Shaping a minibinder against a ParB/Spo0J domain

The target was a bacterial ParB/Spo0J HTH domain-containing protein.

Target sequence: MANFIRLLELPLEIQEAVASGEIPYTQARTLLALDTPRAQLKLFKKIVRDKLTVRDTEEKVGGKKQTVKVGKDPNLAAREDELRTALGTKVEIKKRANGGQIIIEYYSDEELDGLIERLS

Starting binder: SDEELERELEEMERILRRRGLDFPIEAHDRARRRPGRSRREALRRAFRRFARRNSDEFEELADDPEGQEILIALLRIYIKLLRRAANDDSD

Folding the sequences together gives this model.
């Protein structure tokens, strides 16, 4: 699992805190369990204010469910929105029993070439 | 200072190359920005693409404490580059 790449999806304020040592990498990683940037920032500010530990943070993100992303994804709408923002096009995620599909609409060969460069 | 940041970049590029990674920051700096996109945003997109292309290598680094230290140092340099790019855009 590429935790570093997922960490880049966090709000920049949180990435800056990891880079400066204000919070440890492992604590920033627990924020990835939250499904919206708003929730991530809210807990981040609480961590800094109250000096929460990694263990405290795991409990607050709903520690009885730290699911691996494979096979279960209750936050598809948030991920669609992230992809739409990152790619600048219409994106739909369809979940299936054996995985899923990401459907990206493009309206020109030039747009497709740009998408390929972004994804490659 | 800019000189210190360039030295940090050179050292990080050397470290990453030994791990099979080539951070193309110099190619990004020479690349023409798209109209309406800041230098900061262009850098952000380039770094995300670099990380995505090398996701297996980053996963290996993230699995051990020494590798995690390298990733944190890389993130620190990236944030400094973003701050420099933001300053250049405001000029």

Every structure and every effect on binding here was predicted by computer, and none was measured.

1. Phe58Tyr/Arg76Phe was predicted to render the binder far less sticky toward the target. In the starting design, Phe58 on the binder's third helix lay against the target's Phe4, while Arg76 on the fourth hydrogen-bonded to the backbone of the target's Ala19. Phenylalanine cannot make that bond, and tyrosine brought a hydroxyl to a greasy contact. Either could have mattered, but the candidate found no reliable placement to inspect.

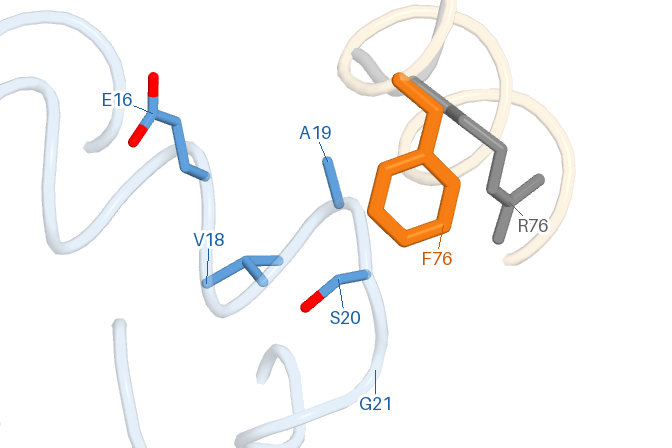
Arg76Phe, overlaid on the earlier pose near target Glu16, Ala19 and Ser20, with the old side chain gray, the new one orange and target residues blue. These views use one predicted model apiece and draw its polar contacts as dashes; only those that persist from model to model count as bonds in the text.

2. Carrying Glu59Asp/Ile72Val/Ile79Leu, the binder was probably a stronger one than the starting design. On helix 4, the smaller Val72 traded the target's Tyr25 for its Val18 and Ala19, and Leu79 reached target Gln15 as well as Glu16. On helix 3, Asp59 gave up glutamate's hydrogen bond to target Met1 and only grazed that end of the chain. The binder's Leu71, Arg76 and Tyr78 gained packing against target Tyr25, Ala19 and Leu8, respectively. Helix 4 seemed to sit more snugly, and all three swaps entered the working design.

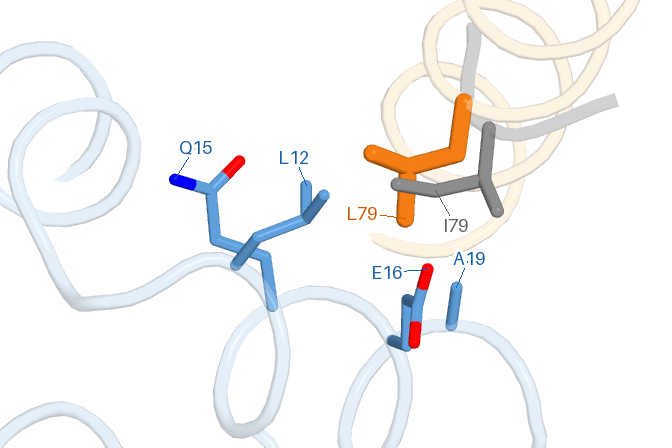
Ile79Leu beside target Leu12, Gln15, Glu16 and Ala19.

3. Arg76Glu/Leu79Glu, within the binding region of helix 4, strongly disfavored binding in the prediction, leaving no trustworthy pose. Arg76 had held the target's Ala19, and Leu79 had rested on its Gln15 and Glu16. Placing new negative charges near that target glutamate, while removing a nonpolar contact, was a plausible cause.

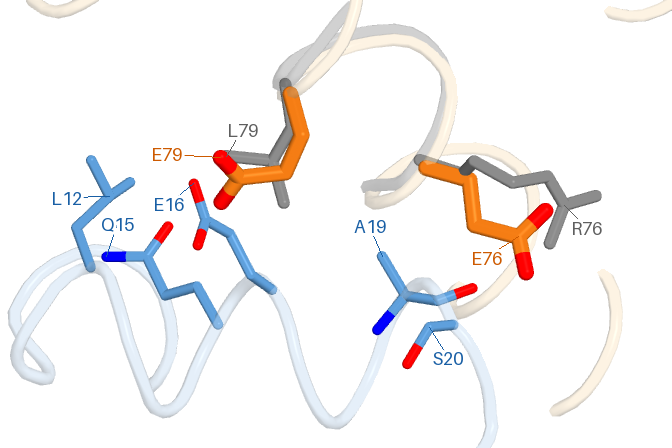
Arg76Glu/Leu79Glu, overlaid on the earlier pose near target Gln15, Glu16 and Ala19.

4. The Asp59Ile/Arg76Trp change was predicted to hurt binding badly. Ile59 packed on the target's Ala2, where aspartate had only brushed past. Trp76 still leaned on target Ala19 but lost arginine's hydrogen bond to it. Both sites faced backbone atoms of the target, which may have been poorly served by bulky hydrophobic partners.

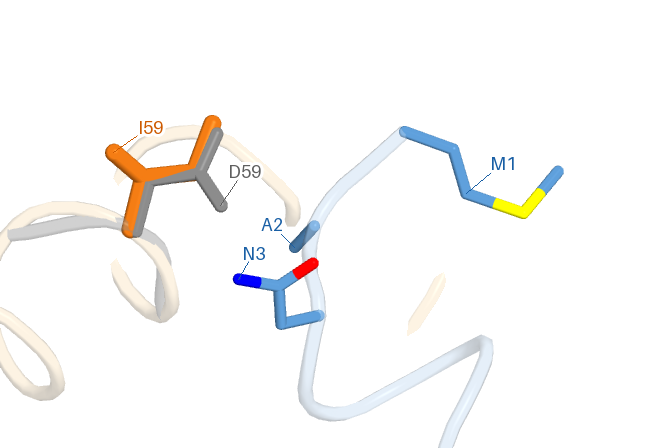
Asp59Ile beside target Met1, Ala2 and Asn3.

5. Phe58Tyr/Arg76Met made the binder less sticky in the model. Tyr58 kept the contact with target Phe4, but Met76 lost the hydrogen bond to target Ala19 and hardly reached it. A new bond from the binder's Asp59 to the backbone of target Asn3 did not make up the difference. Since candidate 1 had also carried Tyr58, methionine appeared easier to accommodate at 76 than phenylalanine, although the backgrounds differed.

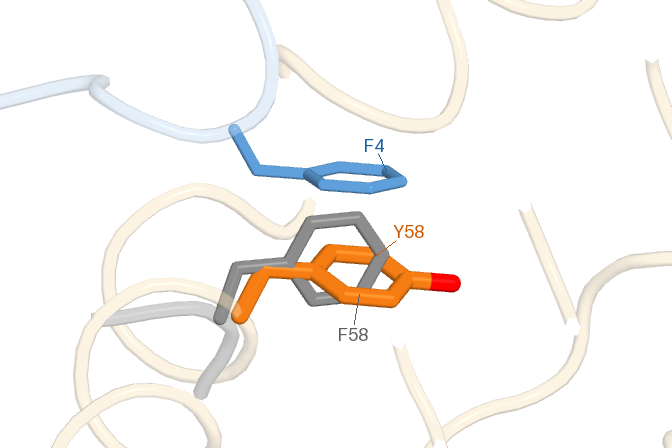
Phe58Tyr beside target Phe4, with the old binder overlaid on the new pose.

6. With Arg76Gln/Arg83Asn, the binder was probably weaker than the working design. Gln76 preserved both the hydrogen bond and the packing at target Ala19, while Asn83, farther along helix 4, lost arginine's faint touch on target Glu16. The binder's Asp59 again bonded to target Asn3, but its Phe47 left target Phe4 and Leu8, and its Val72 left target Ala19. Keeping the bond at 76 was therefore not enough.

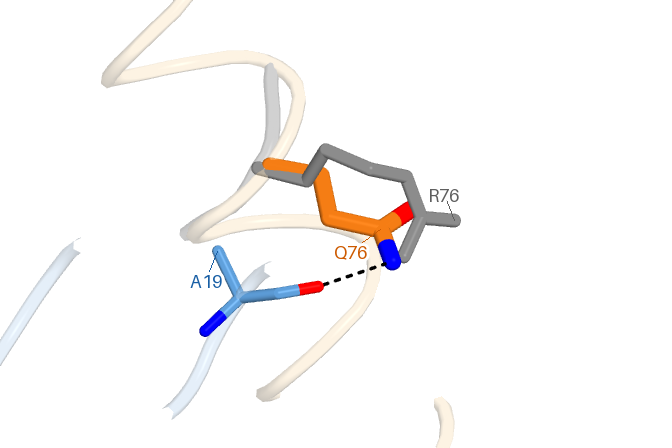
Arg76Gln beside target Ala19, with the old binder overlaid on the new pose.

7. Glu8Asp/Asp64Ser, in the binder's first helix and a loop, had a neutral influence on predicted binding. Neither position made lasting contact with the target before or after, which fit the result. The working design stayed as it was.

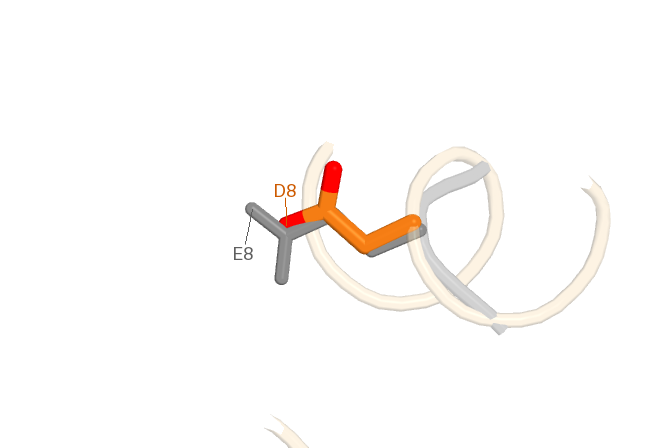
Glu8Asp, with no target residue near enough to draw.

8. The Leu71Ile/Arg76Glu change was roughly neutral for computed binding and was not kept. Ile71 held on to target Tyr25 but let go of Phe4, Glu76 packed on target Ala19 without the hydrogen bond, and the binder's Phe47 slipped off target Leu8. The contacts did not explain why these losses cost so little. Still, that bond was evidently dispensable here, and Leu79Glu, alone or together with Glu76, became the likelier culprit in candidate 3.

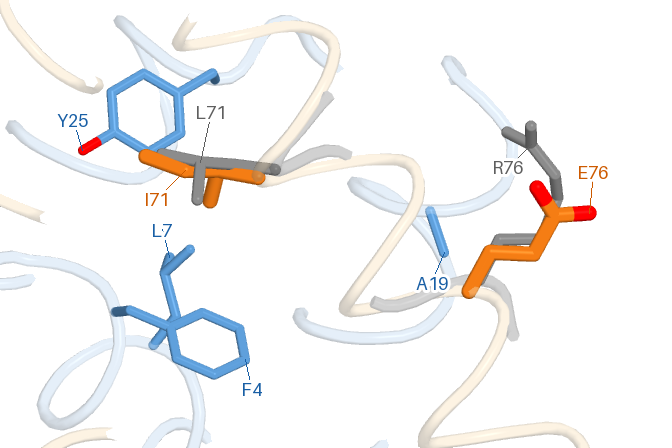
Leu71Ile/Arg76Glu with target Phe4, Leu7, Ala19 and Tyr25.

9. Glu26Ala/Ala62Gly rendered the modelled binder stickier toward the target. Position 26, on helix 2, stayed clear of the interface. On helix 3, Ala62 had touched target Tyr25, whereas Gly62 used its backbone to hydrogen-bond with target Arg29. The binder's Ser55 also gained packing on target Ala2, and its Asp59 bonded to the backbone of target Asn3. Losing a methyl group may have let the helix settle closer, though the swaps were not tested apart. Both joined the working design.

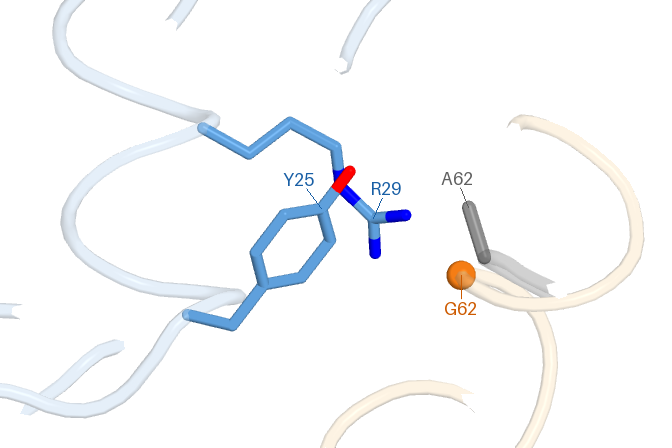
Ala62Gly beside target Tyr25 and Arg29.

10. Carrying Ser55Ala/Phe58Leu, the binder was expected to be stronger than the working design. Both helix 3 positions kept their partners, Ala55 against target Ala2 and Leu58 against target Phe4, and the binder's Asp63 gained a salt bridge to target Arg29. Alanine suits a helix and a small nonpolar neighbor, and leucine may have fitted the target's ring with less crowding. The pair was carried forward.

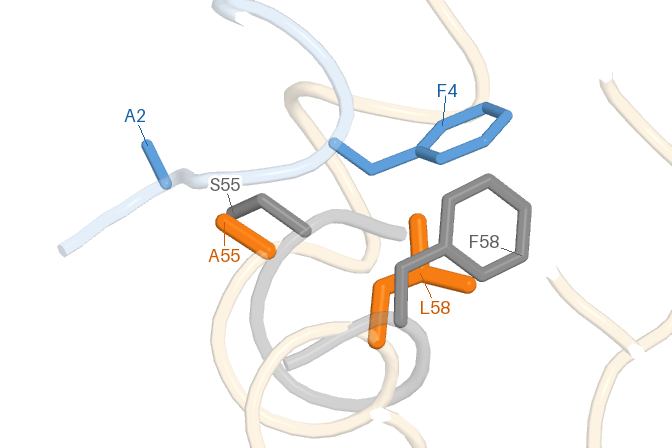
Ser55Ala/Phe58Leu beside target Ala2 and Phe4.

11. Leu58Ile/Asp59Glu/Leu71Ile, within the binding region, was computed to disfavor binding heavily. The isoleucines kept the leucines' partners, target Phe4 for both and Tyr25 for position 71, and the binder's Ala51 gained contact with that same Phe4. But Asp59 had by now been bonding to the backbone of target Ala2 and Asn3, and the longer Glu59 retained only the packing on Met1. The binder's Asp63 also lost its salt bridge. With Ile71 tolerated in candidate 8, suspicion fell mainly on helix 3.

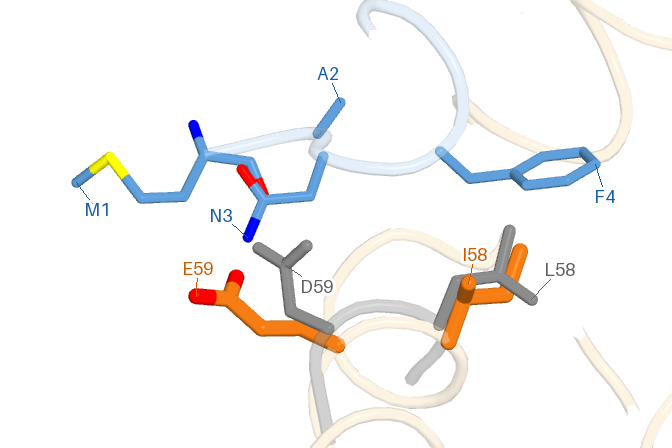
Leu58Ile/Asp59Glu beside target Met1, Ala2, Asn3 and Phe4.

12. The Ala26Pro/Glu66Arg/Asp91Gln change was predicted to be neutral for binding. These sites, in helix 2, helix 4 and the binder's tail, had no steady partner on the target in either form. Even a proline and a charge reversal made little difference there, and none of the swaps was kept.

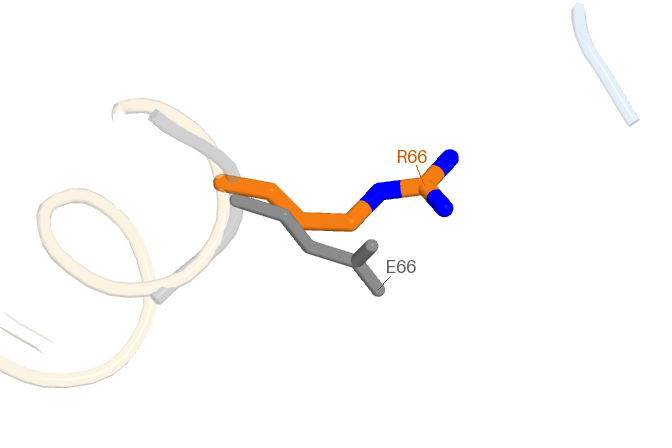
Glu66Arg, with the old binder overlaid on the new pose and no target residue near enough to draw.

13. Leu58Gln/Val72Thr left the binder far less sticky in the prediction. Gln58 merely skimmed target Ala2 and Phe4, where leucine had packed on the ring, and Thr72 kept target Val18 but lost Ala19. The binder's Leu75 also came off that alanine, and its Asp59 lost the bond to target Ala2. Threonine is about the size of valine, so the likely problem was polarity at one or both of these nonpolar contacts.

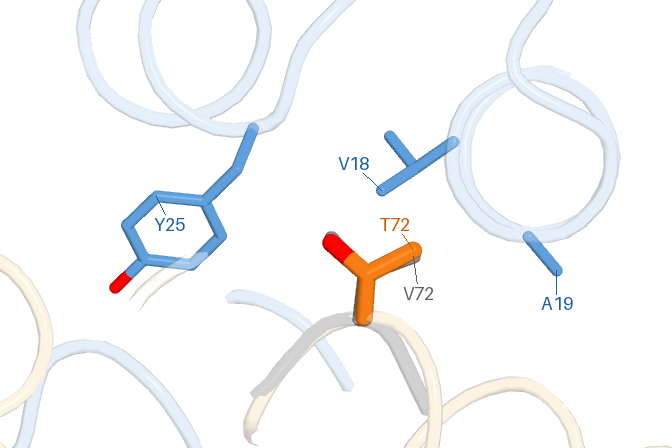
Val72Thr beside target Val18, Ala19 and Tyr25, with the old binder overlaid on the new pose.

14. With Phe47Met/Asp91Gln, the binder was probably no stronger or weaker than the working design. Met47 on helix 3 packed against target Leu8, which phenylalanine had by then been barely reaching, and position 91 remained out of contact. The salt bridge from the binder's Asp63 to target Arg29 disappeared. Gain and loss may have cancelled, or both may have been minor, and the candidate was set aside.

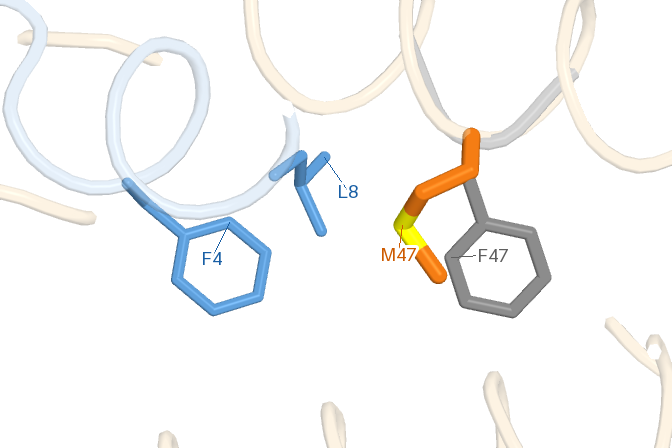
Phe47Met beside target Phe4 and Leu8, with the old binder overlaid on the new pose.

15. Asp59Met/Val72Trp, within the binding region, sharply disfavored predicted binding, and no dependable pose emerged. Methionine could not reproduce aspartate's hydrogen bonds to the backbone of target Ala2 and Asn3. Tryptophan was probably too large for valine's place against target Val18 and Ala19. Either could have been enough.

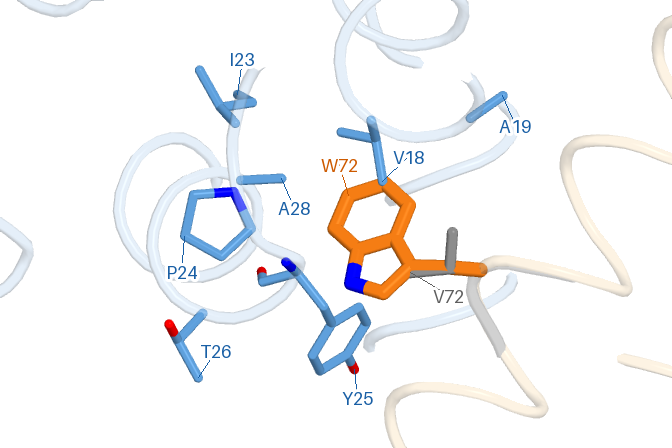
Val72Trp, overlaid on the earlier pose near target Val18, Ala19 and Tyr25.

16. The Asp2Leu/Lys80Gln change was neutral for binding in the model. Neither the helix 1 site nor the helix 4 site held on to the target, whichever residue it carried, so removing their charges offered no evident gain. The working design was retained.

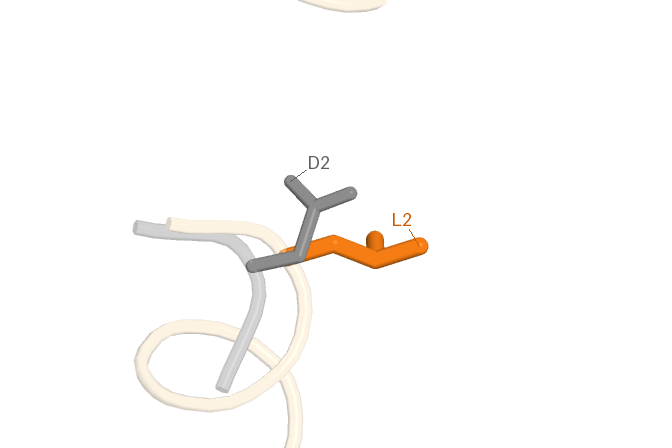
Asp2Leu, with no target residue near enough to draw.

17. Phe47Tyr/Leu71Tyr/Val72Trp was predicted to make the binder much less sticky, and its placement on the target was uncertain. Phe47 had been only a glancing partner for target Leu8, but Leu71 had spanned target Phe4 and Tyr25, and Val72 had met target Val18 and Ala19. Large rings at those adjacent helix 4 positions probably overfilled the interface, echoing the other candidate with Trp72.

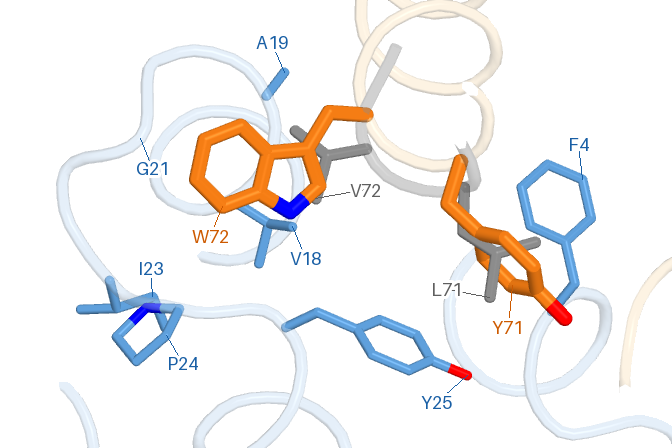
Leu71Tyr/Val72Trp near target Phe4, Val18, Ala19 and Tyr25.

18. Carrying Leu58Trp/Val72Gln, the binder was probably far weaker than the working design. Despite its size, Trp58 scarcely met target Phe4. Gln72 packed on target Val18 and hydrogen-bonded to its backbone, but lost Ala19. As in candidate 13, the binder's Leu75 also left that alanine and its Asp59 lost the bond to target Ala2. The new hydrogen bond apparently could not pay for the disturbed fit.

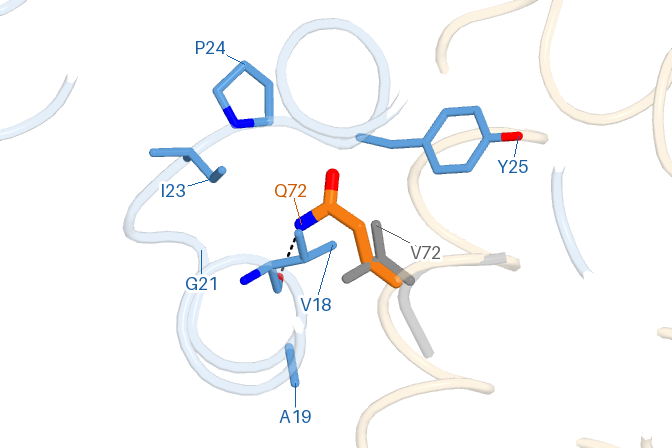
Val72Gln beside target Val18, Ala19 and Tyr25.

The best design overall was candidate 10, which carried Glu26Ala/Ser55Ala/Phe58Leu/Glu59Asp/Ala62Gly/Ile72Val/Ile79Leu. It had a confidently modelled interface and was predicted to bind far better than the starting design.

Final binder: SDEELERELEEMERILRRRGLDFPIAAHDRARRRPGRSRREALRRAFRRFARRNADELDELGDDPEGQEILVALLRIYLKLLRRAANDDSD

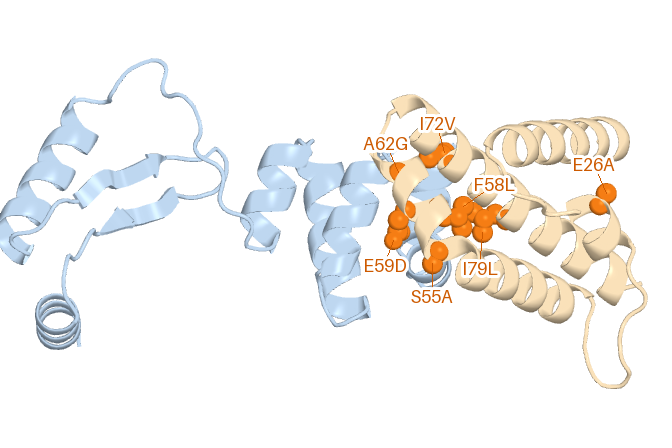
The whole final complex, with the target pale blue, the binder pale orange and the side chains that differ from the start as orange spheres.

What the predictions favored against this target was a close, mostly aliphatic face on helices 3 and 4. The binder's Leu58, Leu71 and Leu74 gathered around target Phe4, with Leu71 and Gln68 also meeting target Tyr25. Its Val72 and Leu75 covered target Val18 and Ala19, its Leu79 lay along target Gln15 and Glu16, and its Tyr78 met target Leu8. Small residues suited binder positions 55 and 62.

At the edges, the favored polar residues were the short Asp59, bonding to the backbone of target Ala2 and Asn3, and Asp63, joining the Gly62 backbone in engaging target Arg29. Arg76, bonded to target Ala19, was never bettered, though glutamate was tolerated there once.

The predictions argued against tryptophan or polar side chains at binder positions 58 and 72, large rings at 71 and 76, longer or hydrophobic replacements for Asp59, and an acid at 79. Because the swaps always came in groups, each of these preferences remained an inference.